User: The target is UPF0102 protein C8E03_101721, from Bacillota.

Target sequence: MNKRSLGDSYECIALLYLQAEGFEIIERNFRCKMGEIDIIAKKDGYLRFIEVKYRSDKRAGNPEEAVNCKKQRLISRSALYYMMKNGYSTDISCCFDVVAILGNEIRLYENAFEYCNDGKAL

Starting nanobody: QVQLVESGGGLVQPGGSLRLSCAASGFTSGDDIDNWVRQPPGKGLEWVSGIYISTGKTTYADSVEGRFTIIRDNDKKMVYLQMTSLKTEDTAVYYCARYEATRGGIYKLHEGQGTQVTVSS

Predicted starting complex, target first:
């Protein structure tokens, strides 16, 4: 037996890596009716909304390919809700990052996608 | 071959102190990050503390801040976790873990086999 809680382990490990990259962790596992955000942090003057993607091996696909447009919209809506709930201006600078974990390797993609709002239709 | 080996666990009473050690060998990067992670009985892994090897910057989980101190000795290639004011909820297997910088922003995680800390009256 190697690990007891693989999902919890990788999310914890992602937090450690983000701190190495200069992120100030604000909140973890934010949930609302529109979706969830794995990690919320600050870095370089930006409020950062971070998705953690895990794959056990390469056959499960490339981690960065896993954040499709639907998921991007859900994260974007959740981020907007978070900012409104916590009194942030909607003009605040924010970014959407991805932490990709493939087996035992980890990589950060800063600005992995743009805020996904194609007008009011989102 | 890279290796992390923990030691220093044991049985201690609430309010007591204990120092964990982690010996690291085979690592060559200066950009690695050392961490302590714990697994309480019947629970998943919980991050405890981290230290940047290059800068010495430290971070702590809220539950241990003010009670635990992570310390690195670069000359001996050791990382320590000095624990004080121990509580029963600190009972866990403690692992040292290192993110080894490999290439182009990619890090590889290494973990030791763990050392048991038991806090009970």

Expert: All structures and outcomes here are computed predictions, untested by experiment.

User: With residues numbered sequentially along each chain, what does Y107→Q in the binder do?

Expert: It brings a large predicted loss. Binder Y107 rests against target Y17 and shares a backbone hydrogen bond with target I106. With glutamine, the nanobody cannot be placed reliably. Glutamine could make the same backbone bond, so the missing aromatic ring is the likelier cause.

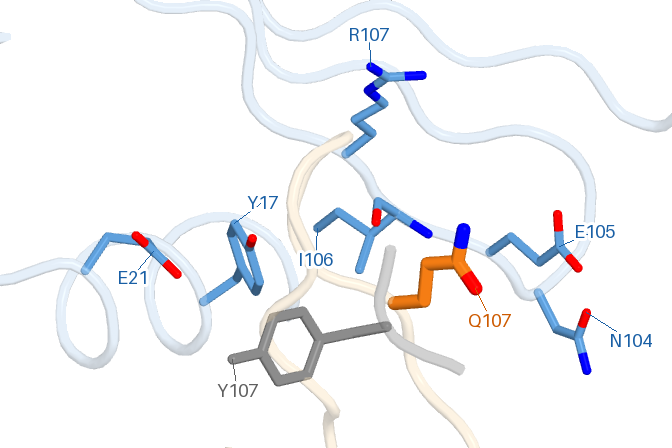
Y107→Q overlaid on the earlier pose, with the old side chain gray, the new one orange and target residues, including Y17 and I106, blue. Here and below, any dashes link polar atoms that lie close in one sampled model; the text goes by what most predictions agree on, which may be fewer bonds.

User: What about N35→W?

Expert: Computed binding goes down sharply. Binder N35 lies against L16 on a target helix, while the variant has no dependable pose. Tryptophan may be too bulky for that space. The starting design remains the incumbent, the best so far.

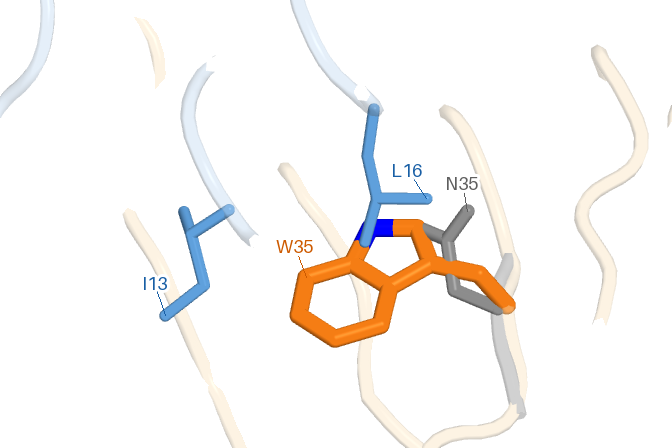
N35→W overlaid on the earlier pose, near target I13 and L16.

User: How does I106→Q/Y107→I fare?

Expert: It scores far below the incumbent. Binder I106 lies across E105 and R107 on a target strand, next to the contact between binder Y107 and target Y17. The variant's placement is uncertain. Losing the ring could be enough to explain this, but the two replacements cannot be separated.

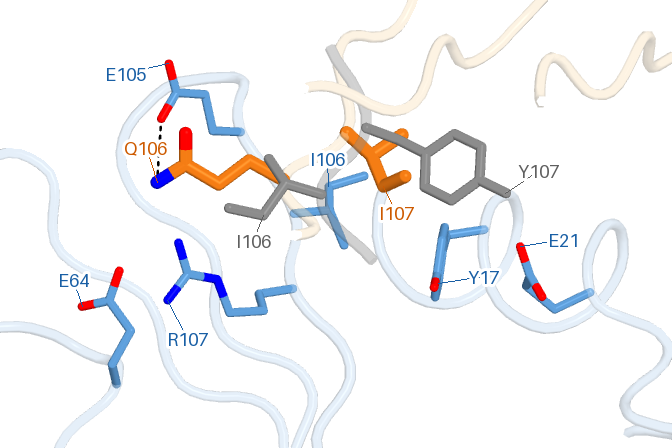
I106→Q/Y107→I with target Y17, E105, I106 and R107.

User: And I106→W/Y107→R at the same positions?

Expert: The predicted effect is negative. The original contacts with target E105, R107 and Y17 give way to an arrangement too uncertain to read. An aromatic residue at binder 106 apparently does not make up for a charged one at 107.

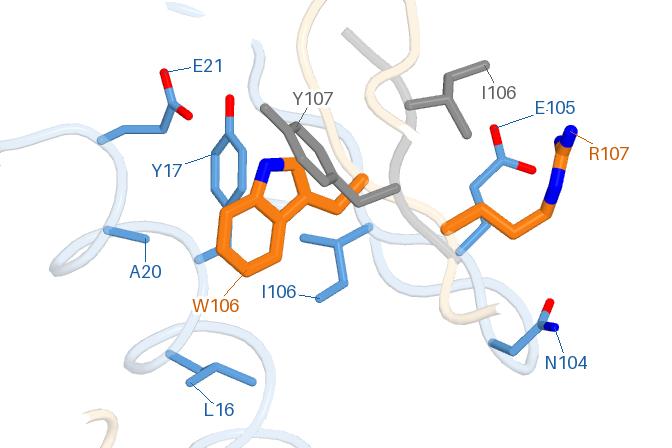
I106→W/Y107→R with target Y17, E21, E105 and I106.

User: What happens with Y52→F/G105→Y?

Expert: This pair is expected to hurt badly. Binder Y52 sits against target Q19 and A20 and hydrogen bonds to their backbone, while binder G105 only grazes target Y17, I106 and R107. No reliable pose emerges for the variant. Phenylalanine lacks the hydroxyl for those bonds, and tyrosine may crowd or stiffen the loop at 105, so either could be responsible.

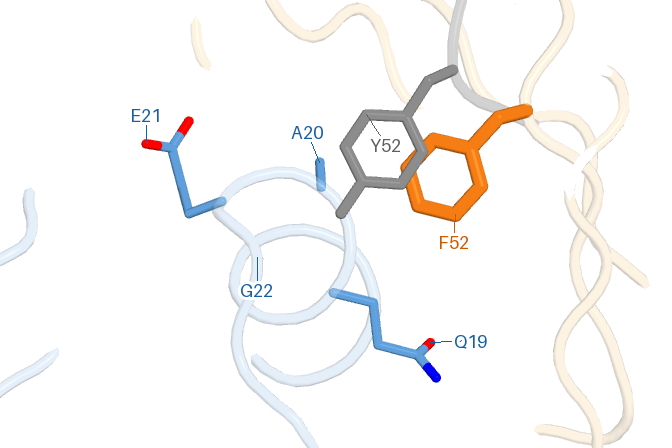
Y52→F with target Q19, A20 and E21.

User: What does T102→L do?

Expert: It gives a large predicted gain. Binder T102 has no lasting contact with the target, whereas L102 settles against target E105. Leucine reaches farther and probably covers the hydrocarbon part of the glutamate side chain, since even a charged residue offers some nonpolar surface. This variant becomes the incumbent.

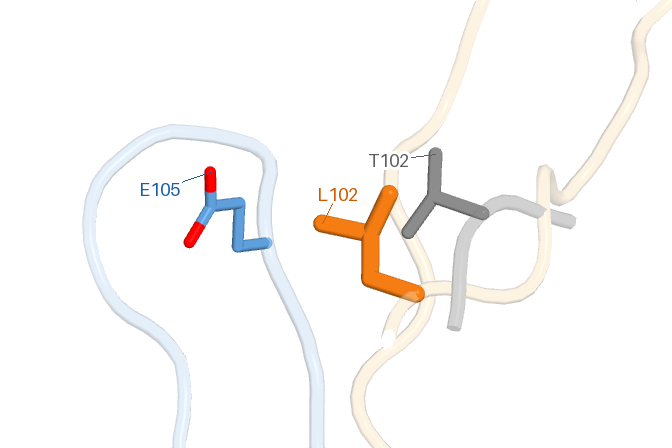
T102→L with target E105.

User: With L102 carried forward, how does N35→Y/Y107→A do?

Expert: Computed binding goes down steeply. In the new incumbent, binder N35 only brushes target A20, and binder Y107 still meets target Y17 and the backbone of target I106. The variant cannot be positioned with confidence. Added bulk at 35 and the lost ring at 107 are both plausible causes.

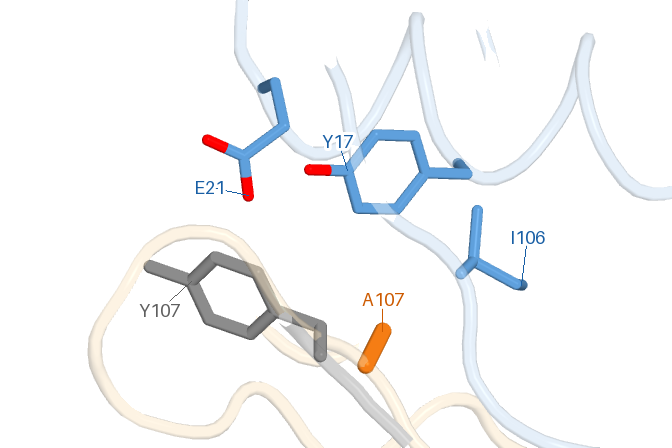
Y107→A with target Y17, E21 and I106.

User: What comes of Y52→F/Y99→G?

Expert: The result is a large predicted loss. In the incumbent, binder Y52 hydrogen bonds to target E21 and the A20 backbone. Binder Y99 nestles among target L16, Y17 and I106 and hydrogen bonds to the backbone of I13 and Y17. Afterwards, F52 merely grazes target Q19, and G99 holds no steady contact.

The pose shifts too: binder I33, N35 and V37 pick up target A20, L16 and C12 respectively, while binder W47 leaves A20. These contacts seem a poor trade for those of the two tyrosines.

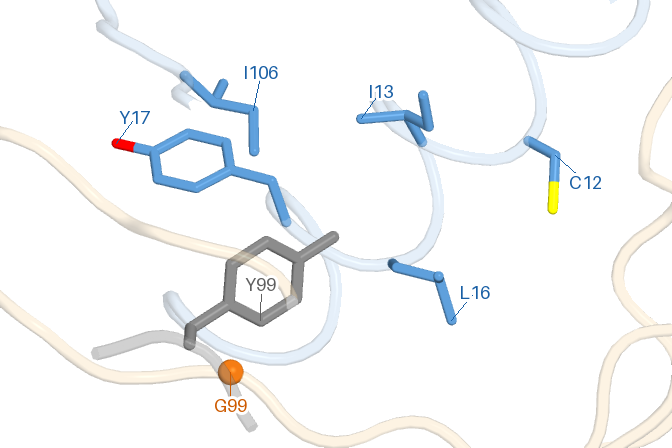
Y99→G with target I13, L16, Y17 and I106.

User: And Y52→A/G105→K?

Expert: That variant scores far below the incumbent. Binder A52 touches target A20 but loses the tyrosine's hydrogen bonds. The nanobody adopts a different pose, in which K105 forms a salt bridge with target E110, lies against target L108 and hydrogen bonds through its backbone to target Y17. It also comes close to the like charge of target K43. That repulsion, the lost bonds or the rearrangement may outweigh the new contacts.

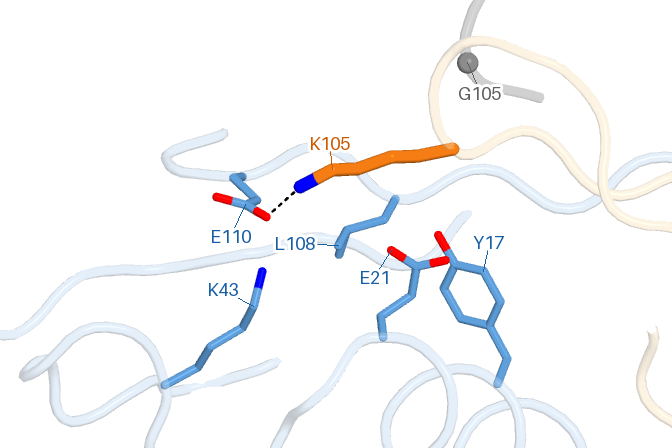
G105→K with target Y17, K43, L108 and E110.

User: What is the effect of N35→G?

Expert: The predicted effect is strongly negative. The glycine variant has no trustworthy pose, and the faint contact between binder N35 and target A20 does not explain why. Since both tryptophan and glycine fare badly, asparagine may suit the local shape of the nanobody itself.

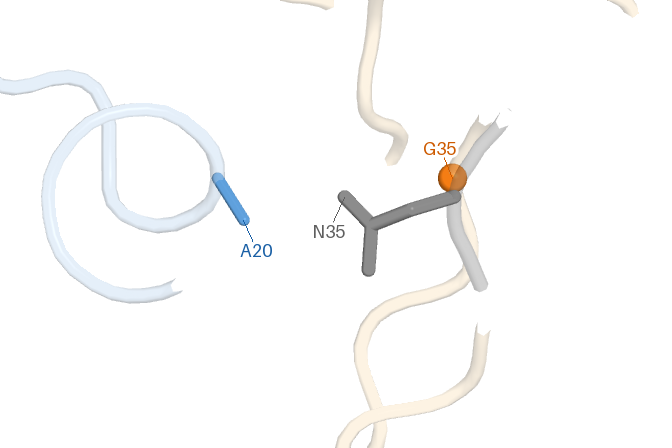
N35→G with target A20.

User: How about I33→M/L102→Y?

Expert: Together they are expected to hurt a great deal. Binder I33 skims target Y17, A20 and E21, and binder L102 rests on target E105. Where the new side chains would sit is unclear. A rigid ring might fit against E105 less well than leucine, though methionine could also contribute.

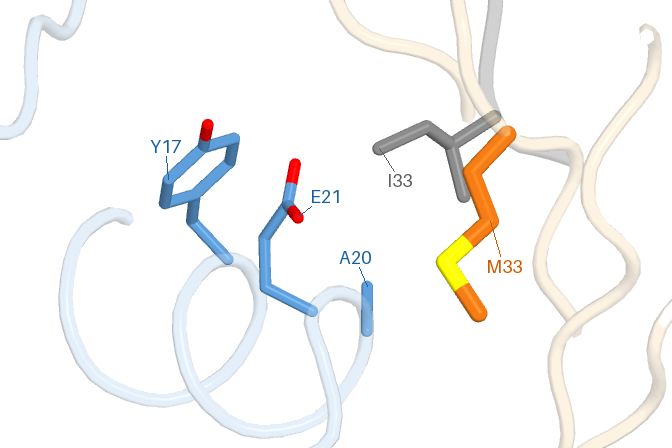
I33→M overlaid on the earlier pose, near target Y17, A20 and E21.

User: What does the trial of Y99→M/L102→D show?

Expert: Computed binding falls a long way, and the variant's contacts cannot be read reliably. Methionine cannot reproduce the hydroxyl bonds from binder Y99 to the target helix backbone. Aspartate at 102 would put a negative charge where leucine meets the negative target E105. Either could account for the drop.

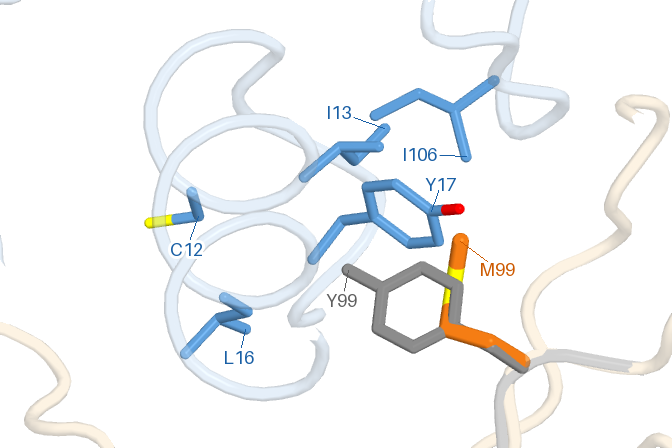
Y99→M overlaid on the earlier pose, near target I13, L16, Y17 and I106.

User: What about N35→Y alone?

Expert: It produces a large predicted loss. The light touch of binder N35 on target A20 gives way to an uncertain pose, even with binder Y107 intact. Two large residues and the smallest one now each fare badly alone, suggesting that this position needs something close to asparagine in size or polarity.

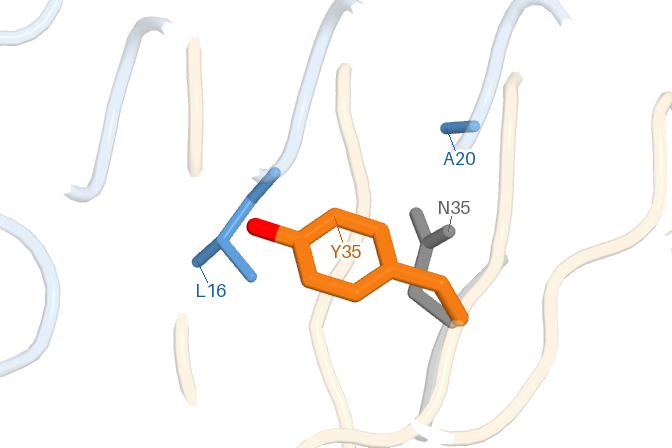
N35→Y overlaid on the earlier pose, near target L16 and A20.

User: How does Y52→R/L109→Y compare?

Expert: It scores above the incumbent. Binder R52 trades the tyrosine's hydrogen bonds to target A20 and E21 for a salt bridge with E21. At binder 109, leucine touches target L6, whereas tyrosine lies against I13 and L16, and the backbone bonds to target N104 persist. Both the charge pairing and a ring against the nonpolar helix face could help, and the trial isolates neither. Both are carried forward.

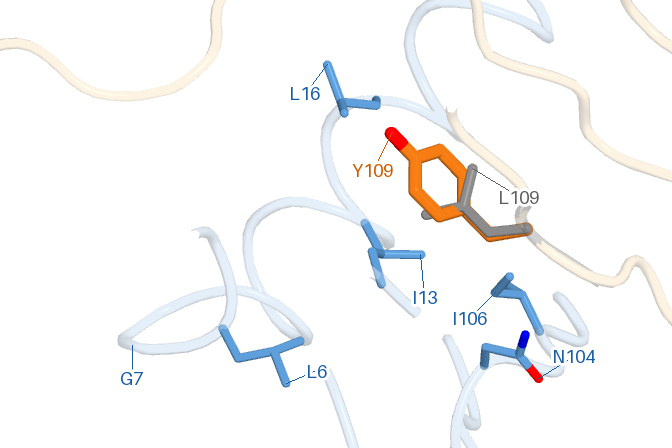
L109→Y with target L6, I13, L16 and N104.

User: From there, what does K108→R/Y109→F do?

Expert: Computed binding goes up. Binder K108 leans on target N104 and E105, while R108 lies along E105 and forms a salt bridge with it. Binder F109 keeps the tyrosine's contacts and adds target L6 and G7, and binder Y95 now reaches L6 too. Arginine may pair better with the glutamate, and a ring without a hydroxyl may suit this nonpolar patch, but their shares are unknown. This becomes the incumbent.

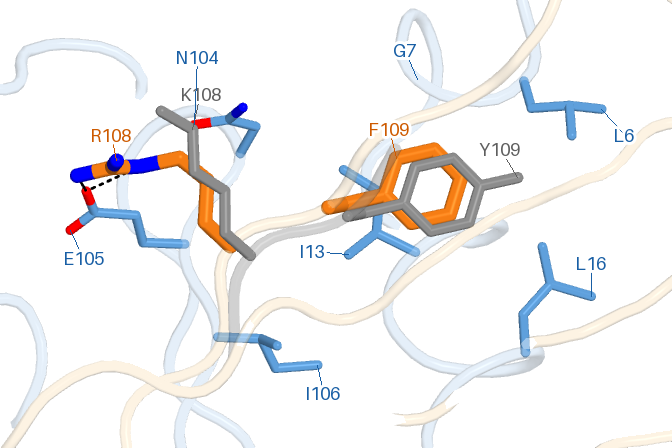
K108→R/Y109→F with target L6, G7, I13, L16 and E105.

User: And Y107→W/R108→S?

Expert: This pair gives a predicted loss. Binder W107 preserves the contact with target Y17 and the backbone bond to target I106. Binder S108, however, hardly reaches target N104 and E105, and the salt bridge disappears. Binder F109 gains a contact with N104. The lost charge pair is the most visible explanation, although a cost from tryptophan cannot be excluded.

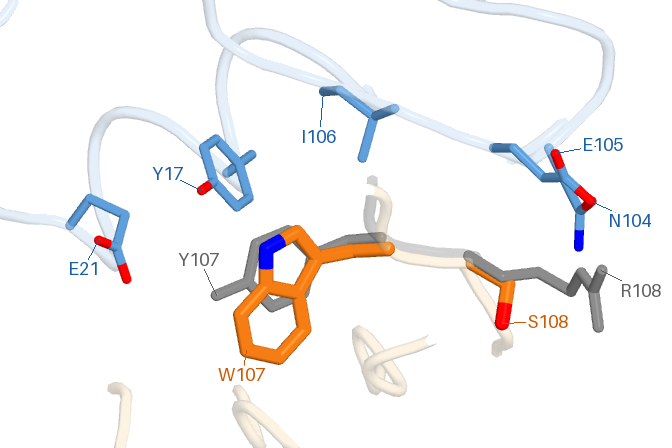
Y107→W/R108→S with target Y17, N104, E105 and I106.

User: What happens with R52→L/Y99→L?

Expert: The predicted effect is heavily negative, and no dependable pose remains. Leucine at binder 52 cannot form the salt bridge with target E21. At binder 99, it offers neither a ring for target L16, Y17 and I106 nor a hydroxyl for the helix backbone. Nonpolar bulk alone seems insufficient at one or both sites.

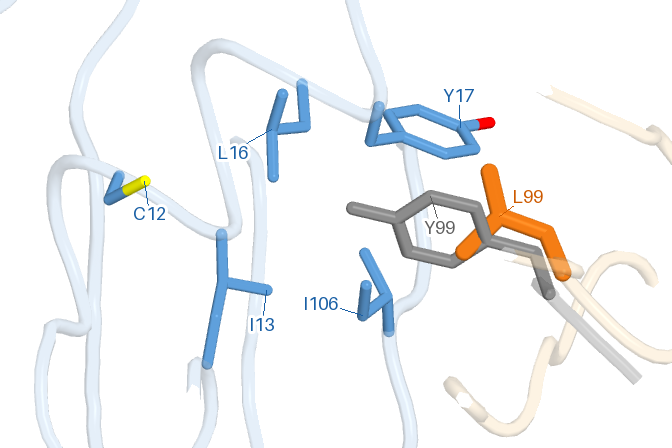
Y99→L with target I13, L16, Y17 and I106.

User: Which design is best overall?

Expert: The best is the incumbent formed by K108→R/Y109→F, which differs from the start by Y52→R/T102→L/K108→R/L109→F. It scores far above the starting design, and its interface is predicted with confidence.

Its sequence: QVQLVESGGGLVQPGGSLRLSCAASGFTSGDDIDNWVRQPPGKGLEWVSGIRISTGKTTYADSVEGRFTIIRDNDKKMVYLQMTSLKTEDTAVYYCARYEALRGGIYRFHEGQGTQVTVSS

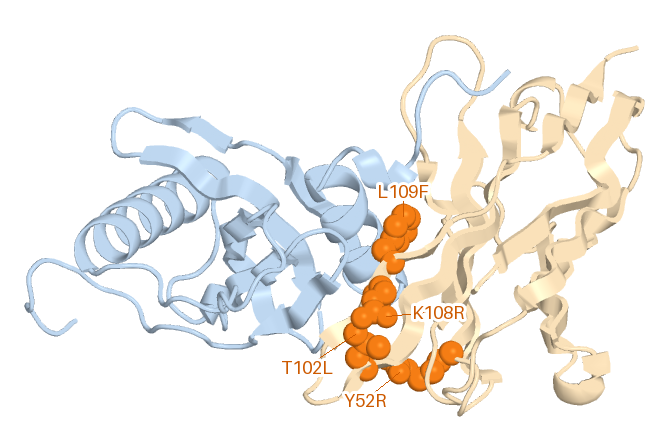
The whole final complex, with the target pale blue, the binder pale orange and side chains that differ from the start as orange spheres.

User: What does this target want from a binder?

Expert: The predictions favor aromatic side chains against the target's helical surface. Binder Y99 meets target L16, Y17 and I106 while hydrogen bonding to the helix backbone, binder Y107 rests on Y17, and binder F109 covers L6, G7, I13 and L16. Binder V37, L45, W47 and Y95 extend this packing, though no trial varies them.

Along the target strand and its neighbouring loop, the backbones of binder 107 and 109 pair with target I106 and N104. The favored designs place nonpolar binder L102 and I106 against target E105, and offer arginines at 52 and 108 to target E21 and E105. Of the retained replacements, only the leucine at 102 shows a predicted gain in isolation.

The predictions argue against replacing binder N35 with glycine or a large aromatic residue, and against giving up the ring at 107. On the weaker evidence of paired replacements, they also favor keeping binder Y99, L102, G105 and R108, and avoiding a negative charge beside target E105.